# Mutating a helical minibinder against bacterial 2'-5' RNA ligase

This site on bacterial 2'-5' RNA ligase poses a mixed chemical problem. Aliphatic and aromatic side chains lie beside a spread of lysines and arginines, so a binder has to cover nonpolar surface while leaving charged groups either paired or in water.

Target sequence: MSTTLEQFAGAPQIKGIIAYNKNWYLLQVPATFHQMLVEQLENEGEIFKPNAHPHISVIKNEAPSRNQADWGTAFIGEEVSFQYNTVIKKENGLHFWIDCYSPRLCEMREHFGLTTLKKEGDEKNGSIYMVNFHMTIGRRKKPTKAQLRPQYRLSPQSHIDVETGMQHL

Starting binder, 70 residues: QDLLEEYAGSDAKPDEVEEALDAIEDRQAALLAELEAQGLDSLEFARRWVIIAQSFEDEVKEEHESFRAQ

Folding the sequences together gives this model.
Amino acid sequence: MSTTLEQFAGAPQIKGIIAYNKNWYLLQVPATFHQMLVEQLENEGEIFKPNAHPHISVIKNEAPSRNQADWGTAFIGEEVSFQYNTVIKKENGLHFWIDCYSPRLCEMREHFGLTTLKKEGDEKNGSIYMVNFHMTIGRRKKPTKAQLRPQYRLSPQSHIDVETGMQHL
Amino acid sequence: QDLLEEYAGSDAKPDEVEEALDAIEDRQAALLAELEAQGLDSLEFARRWVIIAQSFEDEVKEEHESFRAQ
Repeated sequence: MSTTLEQFAGAPQIKGIIAYNKNWYLLQVPATFHQMLVEQLENEGEIFKPNAHPHISVIKNEAPSRNQADWGTAFIGEEVSFQYNTVIKKENGLHFWIDCYSPRLCEMREHFGLTTLKKEGDEKNGSIYMVNFHMTIGRRKKPTKAQLRPQYRLSPQSHIDVETGMQHL
Repeated sequence: QDLLEEYAGSDAKPDEVEEALDAIEDRQAALLAELEAQGLDSLEFARRWVIIAQSFEDEVKEEHESFRAQ
């Protein structure tokens, strides 16, 4: 419990711009902020491909249940601040990302009747908490030892979420 | 993107998949650099930027379908 609060306590704030295209609401993140994280990973010796278009997905592959007349027009161009966890996550073995927090992005989801609460833990016994967002920094280029063989036959543990760590929450 | 999940147990080469994804990222980065160089205001930049980001998503999805058809 206190770990979640410590995760964002005193965390710096970055501003992005809300954008929309083809049923995707996202927050465009400044390239200079993303580059700072890229340089941090490079200084730590990580080998990866940086994302070309850093962003935080606000609504993707979901349909509004409220205020449908606003869909695709509301909030576009709004500056939104978010806080981020300075600890870069990499647990899925495929990506580097950071957790992000923004009450304003939650308000936008609520405007369209979308959930802002998510269970943590297993599906039956999880705690309910505010949905956190994420920004993917880049994709790892040196996967598991299974990829050291001439063919790309992966190990039995090759089922890994390539998109984000959000499904781990 | 589920490319690595889709290639488990496949004969397709991981290096070719990695090269294809890297090429998509490089093209997208070049497009964004050109957009940044235009000096647009923040709203217009964001509007055009998201079209490029959507194009990236579409290219990756198309690449998934191409590898699965092999």

All structures and binding effects here are computed predictions, with no laboratory measurements behind them.

Initially, binder helix 3 lies against the target's strands and loop residue H53, while helix 2 offers acidic groups to target K49, R139 and K141. Each variant is made from, and compared with, the best design so far, called the baseline. Mutations are always in the binder, and target residues are labelled as such.

## S10Q/D11M

This variant ranks about level with the baseline and is not kept. Neither loop residue S10 nor helix 2 residue D11 has a lasting target contact. Although the pose shifts, Q10 only grazes target L94 and M11 finds no steady partner.

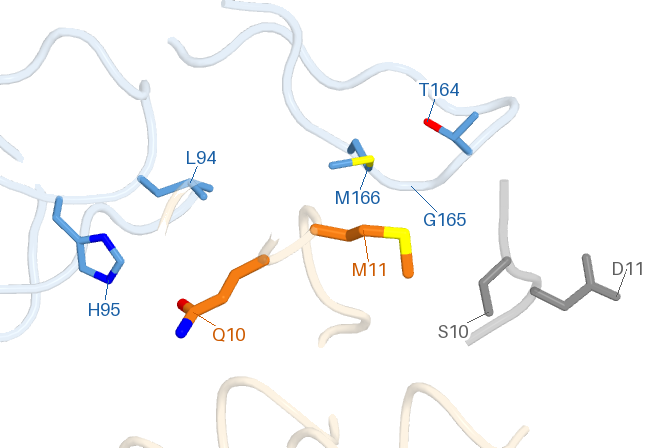
S10Q/D11M near target L94 and H95, with the old binder laid onto the new pose, old side chains gray, new ones orange and target residues blue. These views use one predicted model apiece and draw its polar contacts as dashes; the text counts only contacts that most of the models share.

## A46Y/A53E

The pair ranks far lower. These helix 3 alanines sit against the target, A46 on its I17 and A53 on its W24 and H53. With a bulky ring and a carboxylate in their places, the binder has no reliable predicted placement. Crowding or charge burial could be responsible.

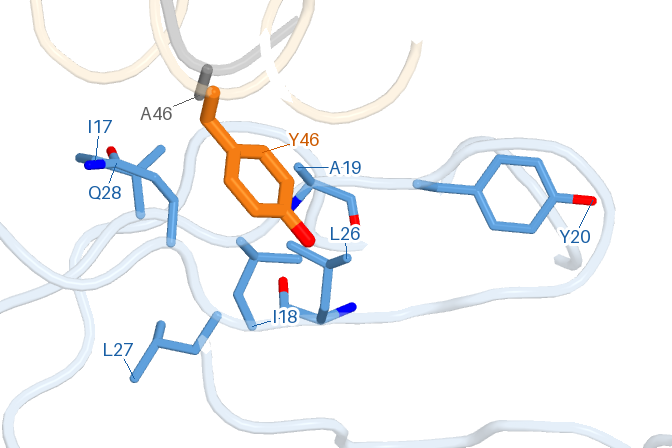
A46Y laid onto the earlier pose, near target I17, L26 and Q28.

## F45V/F56M

Replacing both phenylalanines ranks far lower. In helix 3, F45 rests on target Q28 and F56 on target H53. Valine and methionine are nonpolar but lack flat aromatic faces, which may explain why the binding mode becomes uncertain.

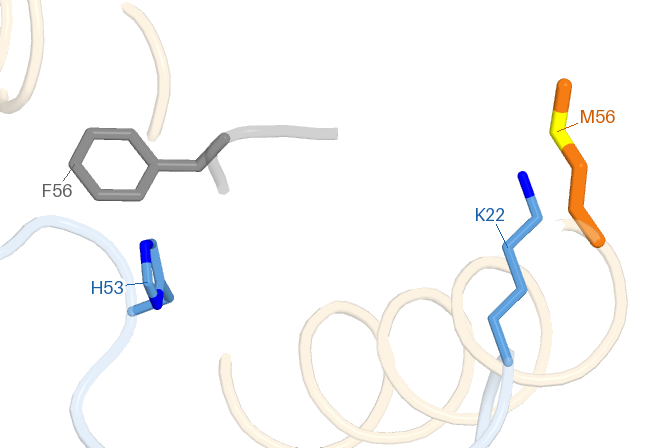
F56M laid onto the earlier pose, near target K22 and H53.

## P14D/A53K

This combination ranks far below the baseline, with no convincing complex. P14 in helix 2 has no steady contact to lose, whereas A53 faces target W24 and H53. A long, charged lysine probably fits poorly against those rings, though the aspartate may contribute.

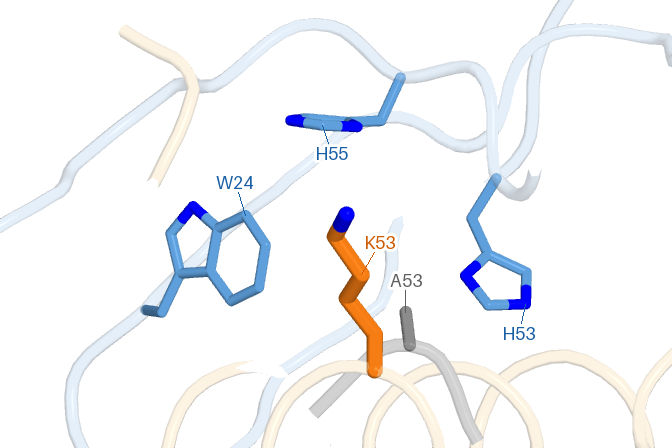
A53K beside target W24, H53 and H55.

## A12F/V50Q

The variant ranks far lower. A12 in helix 2 makes no persistent contact, but V50 in helix 3 nestles against target A19, Y20, N21 and L26. A longer, polar glutamine plausibly spoils that fit, although the resulting pose is too uncertain to inspect.

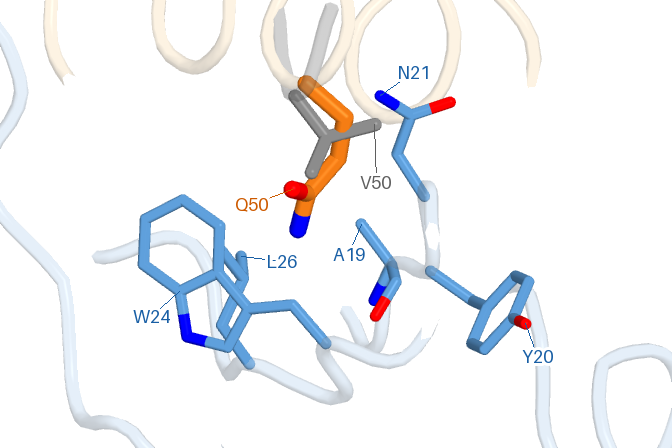
V50Q laid onto the earlier pose, near target A19, Y20, N21 and L26.

## A53S

On its own, A53S ranks lower, and the binder is no longer placed with confidence. Serine adds just a hydroxyl where alanine meets target W24 and H53. Together with the glutamate and lysine variants, this suggests that polarity is unwelcome here, perhaps because shedding water goes unrewarded.

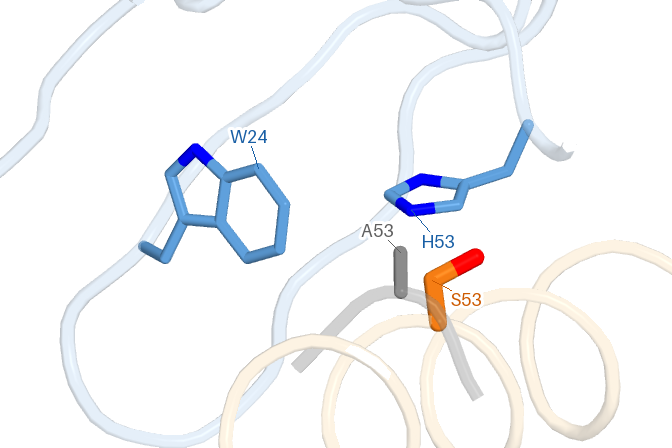
A53S beside target W24 and H53.

## P14Y

P14Y ranks far higher and becomes the baseline. Where proline has no steady partner, tyrosine packs against target P143. The pose shifts: binder L4 takes over from L21 against target R139, and binder E18 gains packing on target K141. Aromatic rings pair well with proline, so the likely benefit is a new foothold on this loop. Removing proline may also alter helix 2.

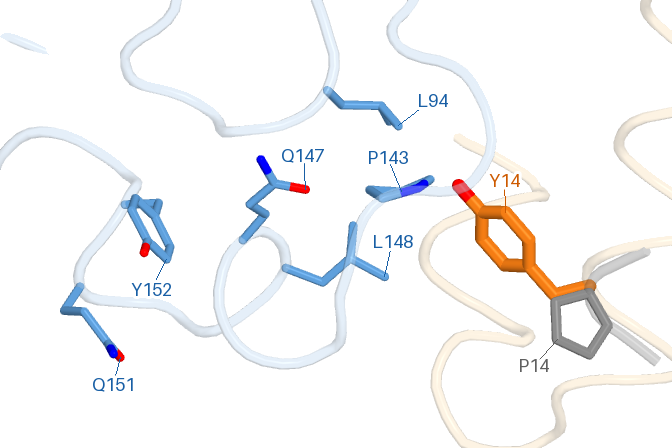
P14Y near target L94, P143 and L148.

## E18Q

The ranking is essentially unchanged, so E18 stays. This helix 2 glutamate packs on target K141 and engages target K142 through a salt bridge and a backbone hydrogen bond. Glutamine keeps the packing and instead hydrogen-bonds to target R139 and the backbone of target R140 and K141, while binder L21 returns to target R139. These contacts seem to offset the lost charge pair.

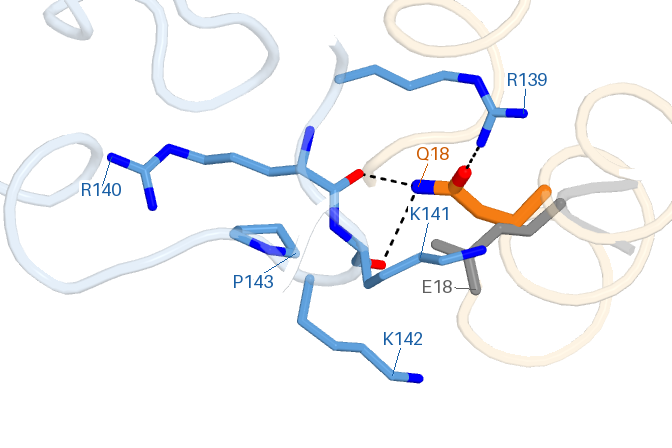
E18Q beside target R139, R140, K141 and K142.

## E5V/A8G

Together these rank lower. E5 in helix 1 lies against target L94 and pairs with target R153, while the backbone of loop residue A8 hydrogen-bonds to target K145. Neither replacement holds a contact, and binder L21 replaces L4 at target R139. Valine's short reach and glycine's flexibility could both loosen this region.

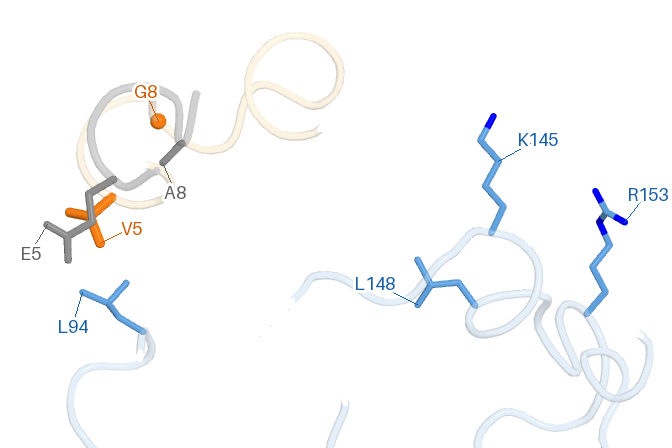
E5V/A8G near target L94, K145 and R153.

## L4A/Y14P

This variant falls far lower in the ranking. Alanine loses the helix 1 contact between L4 and target R139, and the restored proline touches target K142 instead of P143. Binder E18 and L21 engage target R139, apparently without compensating. The result supports the value of Y14, though L4A may share the cost.

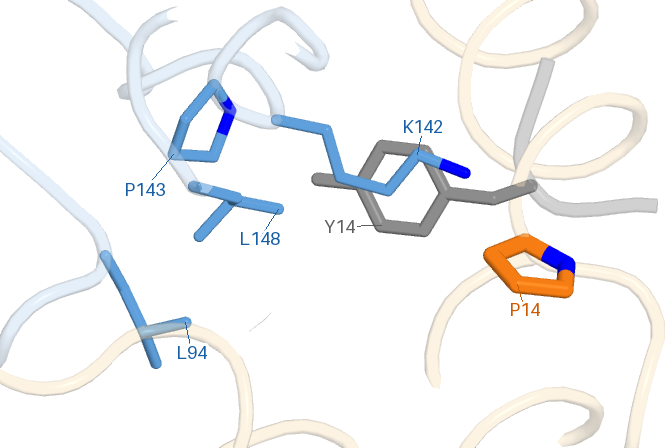
Y14P near target K142 and P143.

## E18A/L43F

The pair ranks lower. Alanine gives up the E18 contacts with target K141 and K142 and merely brushes target R139. In helix 3, F43 retains leucine's contact with target I76 and adds target G77. Lost polar bonding at position 18 is the more obvious explanation, but it is not isolated.

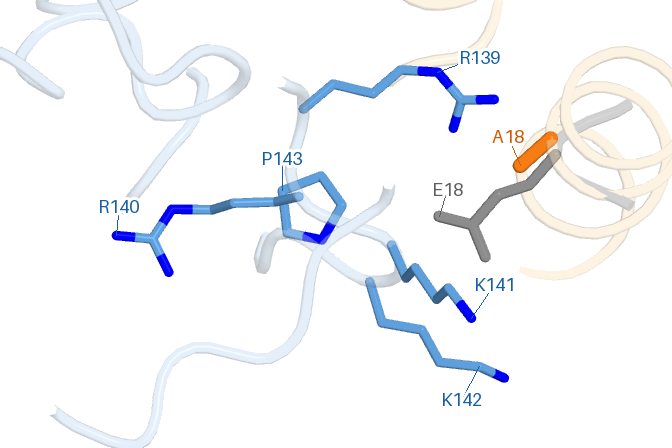
E18A beside target R139, K141 and K142.

## L43F/A46E

These mutations rank far lower. E46 keeps alanine's contact with target I17 and reaches target Q28, but the pose moves: F43 has no hold on target I76, and binder F45 leaves target Q28. The larger, charged side chain may be displacing its neighbours.

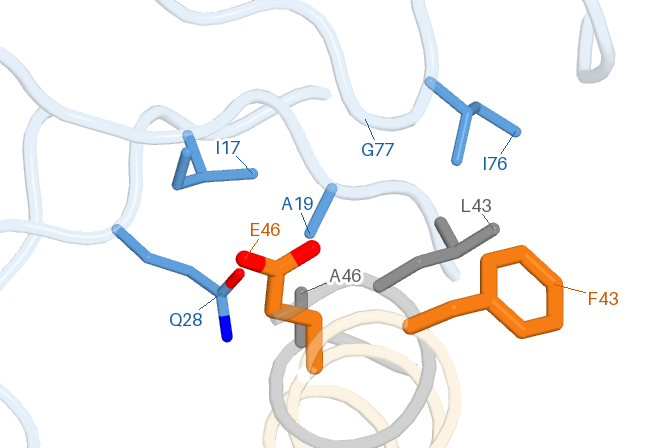
L43F/A46E near target I17, Q28 and I76.

## E5H/D15S

This variant ranks about the same, leaving the baseline in place. Histidine preserves packing on target L94, but the salt bridges from E5 to target R153 and from helix 2 residue D15 to target K142 disappear. Binder E18 and W49 also lose some packing. Those two bridges therefore look dispensable.

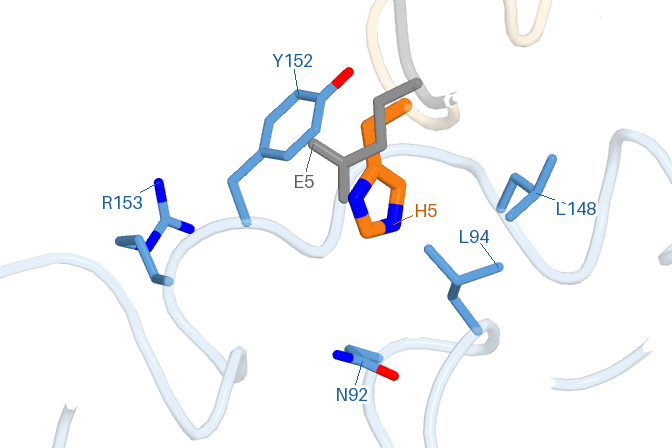
E5H near target L94 and R153.

## E18Y/D22Y

The double tyrosine variant ranks far lower and yields no dependable pose. In helix 2, D22 packs on target K49 and bridges to target R139 and K141, while E18 pairs with target K142. Bulky neutral rings probably suit this basic patch poorly.

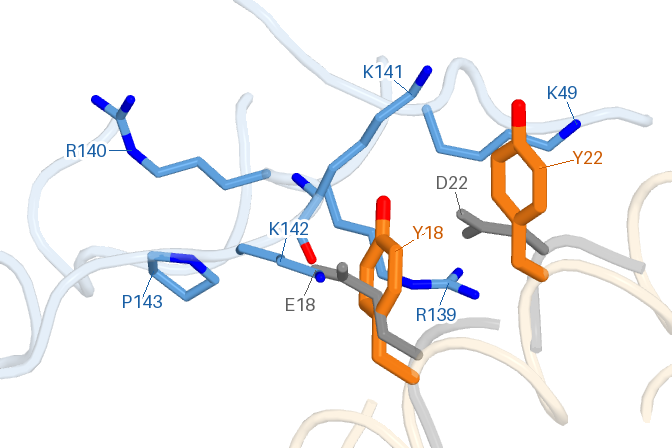
E18Y/D22Y near target K49, R139, K141 and K142.

## E36L/I52N

This pair ranks far lower, leaving the docking uncertain. E36 in helix 2 only skims target A31, and I52 in helix 3 has no steady contact, so the contacts do not explain the drop. Asparagine might destabilize the helix.

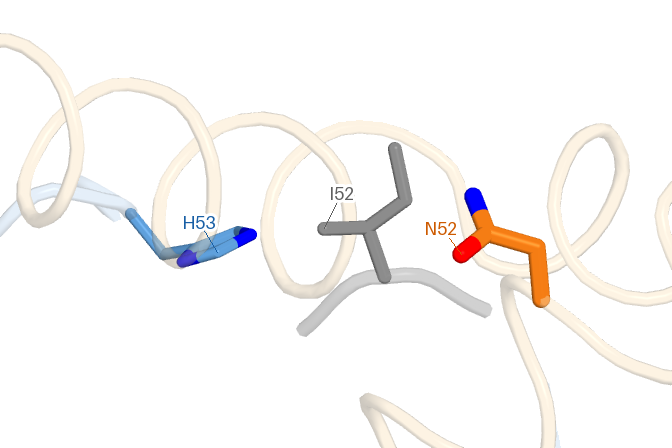
I52N laid onto the earlier pose, near target H53.

## A46T/W49K

The result ranks far lower, without a trustworthy bound arrangement. W49 in helix 3 spans target L26, Q28, H53, P54 and H55, a surface that a thin, charged lysine is unlikely to cover. Branched threonine may also crowd target I17, where A46 rests.

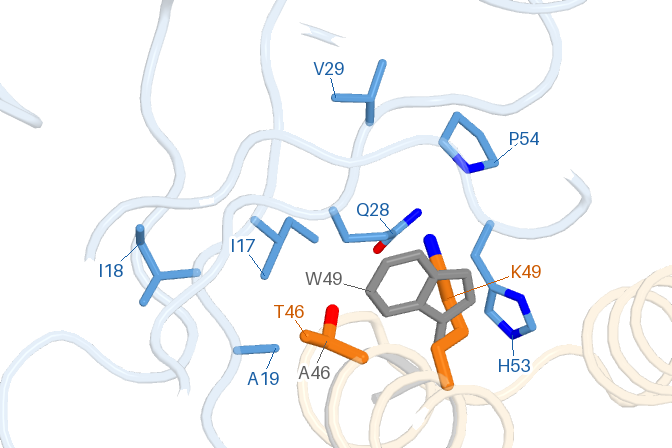
A46T/W49K laid onto the earlier pose, near target I17, Q28, H53 and P54.

## A46S/F56Y

This variant ranks higher, and both mutations carry forward. S46 trades alanine's packing on target I17 for a hydrogen bond to target Q28. Y56 touches target H53 more lightly than phenylalanine does, and binder W49 loses target P54. A hydrogen bond gained with little added bulk is a plausible cause, but neither mutation is tested alone.

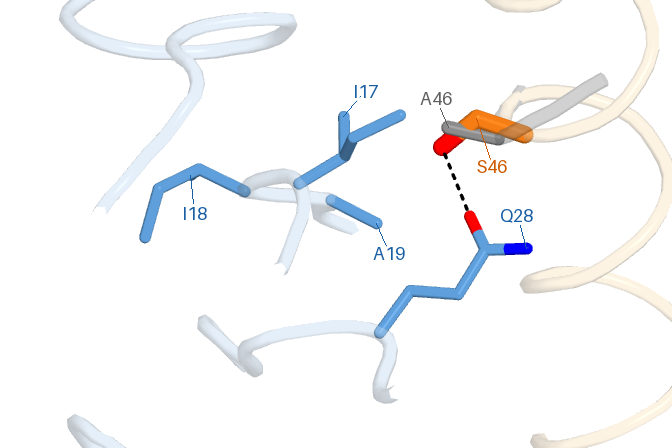
A46S beside target I17 and Q28.

## S10D/L32V

The pair ranks higher and joins the baseline. Loop position 10 still has no steady contact, and in helix 2, V32 only grazes target A52 and H53, where leucine packs. Meanwhile, binder E25 gains packing on target N51 and A52, and binder W49 on target H55. The smaller valine may let neighbours settle closer, or aspartate may complement the site's positive charge.

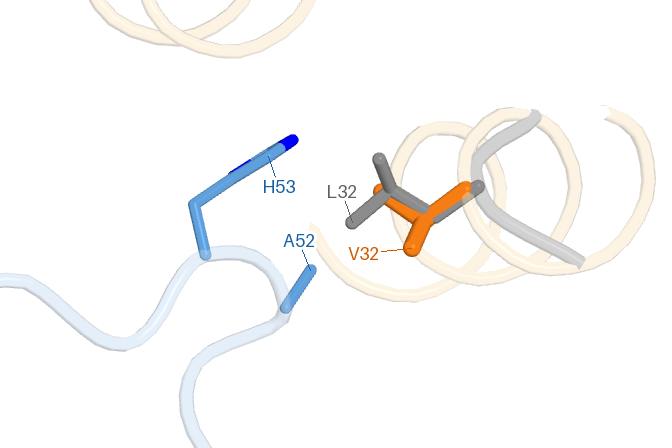
L32V beside target A52 and H53.

## The resulting design: S10D/P14Y/L32V/A46S/F56Y

The best design overall ranks far higher than the start and has a confidently predicted interface.

Final sequence: QDLLEEYAGDDAKYDEVEEALDAIEDRQAALVAELEAQGLDSLEFSRRWVIIAQSYEDEVKEEHESFRAQ

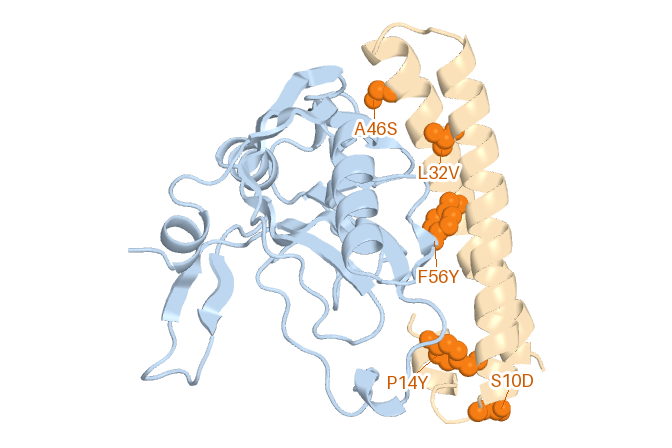
The whole final complex, with the target pale blue, the binder pale orange and side chains that differ from the start as orange spheres.

## What this target wants from a binder

The predictions favor a nonpolar centre on helix 3: a broad ring at W49, compact V50 and tiny A53, flanked by aromatics at 45 and 56. Position 46 does best small, with serine able to hydrogen-bond to target Q28.

On helix 2, they favor tyrosine at 14 against target P143, the clearest single-mutation gain in predicted binding. Acidic D22 and D26 complement target K49, R139 and K141, and E25 hydrogen-bonds to the backbone of target A52. Position 18 accepts glutamate or glutamine, both able to bond to the target's backbone. On helix 1, L4 and a residue at 5 that reaches target L94 appear worth keeping.

The predictions argue against polarity at 53, even serine. Paired mutations give less direct warnings against bulk at 46, polar replacements at 49, 50 or 52, and removing both rings at 45 and 56 or both acids at 18 and 22.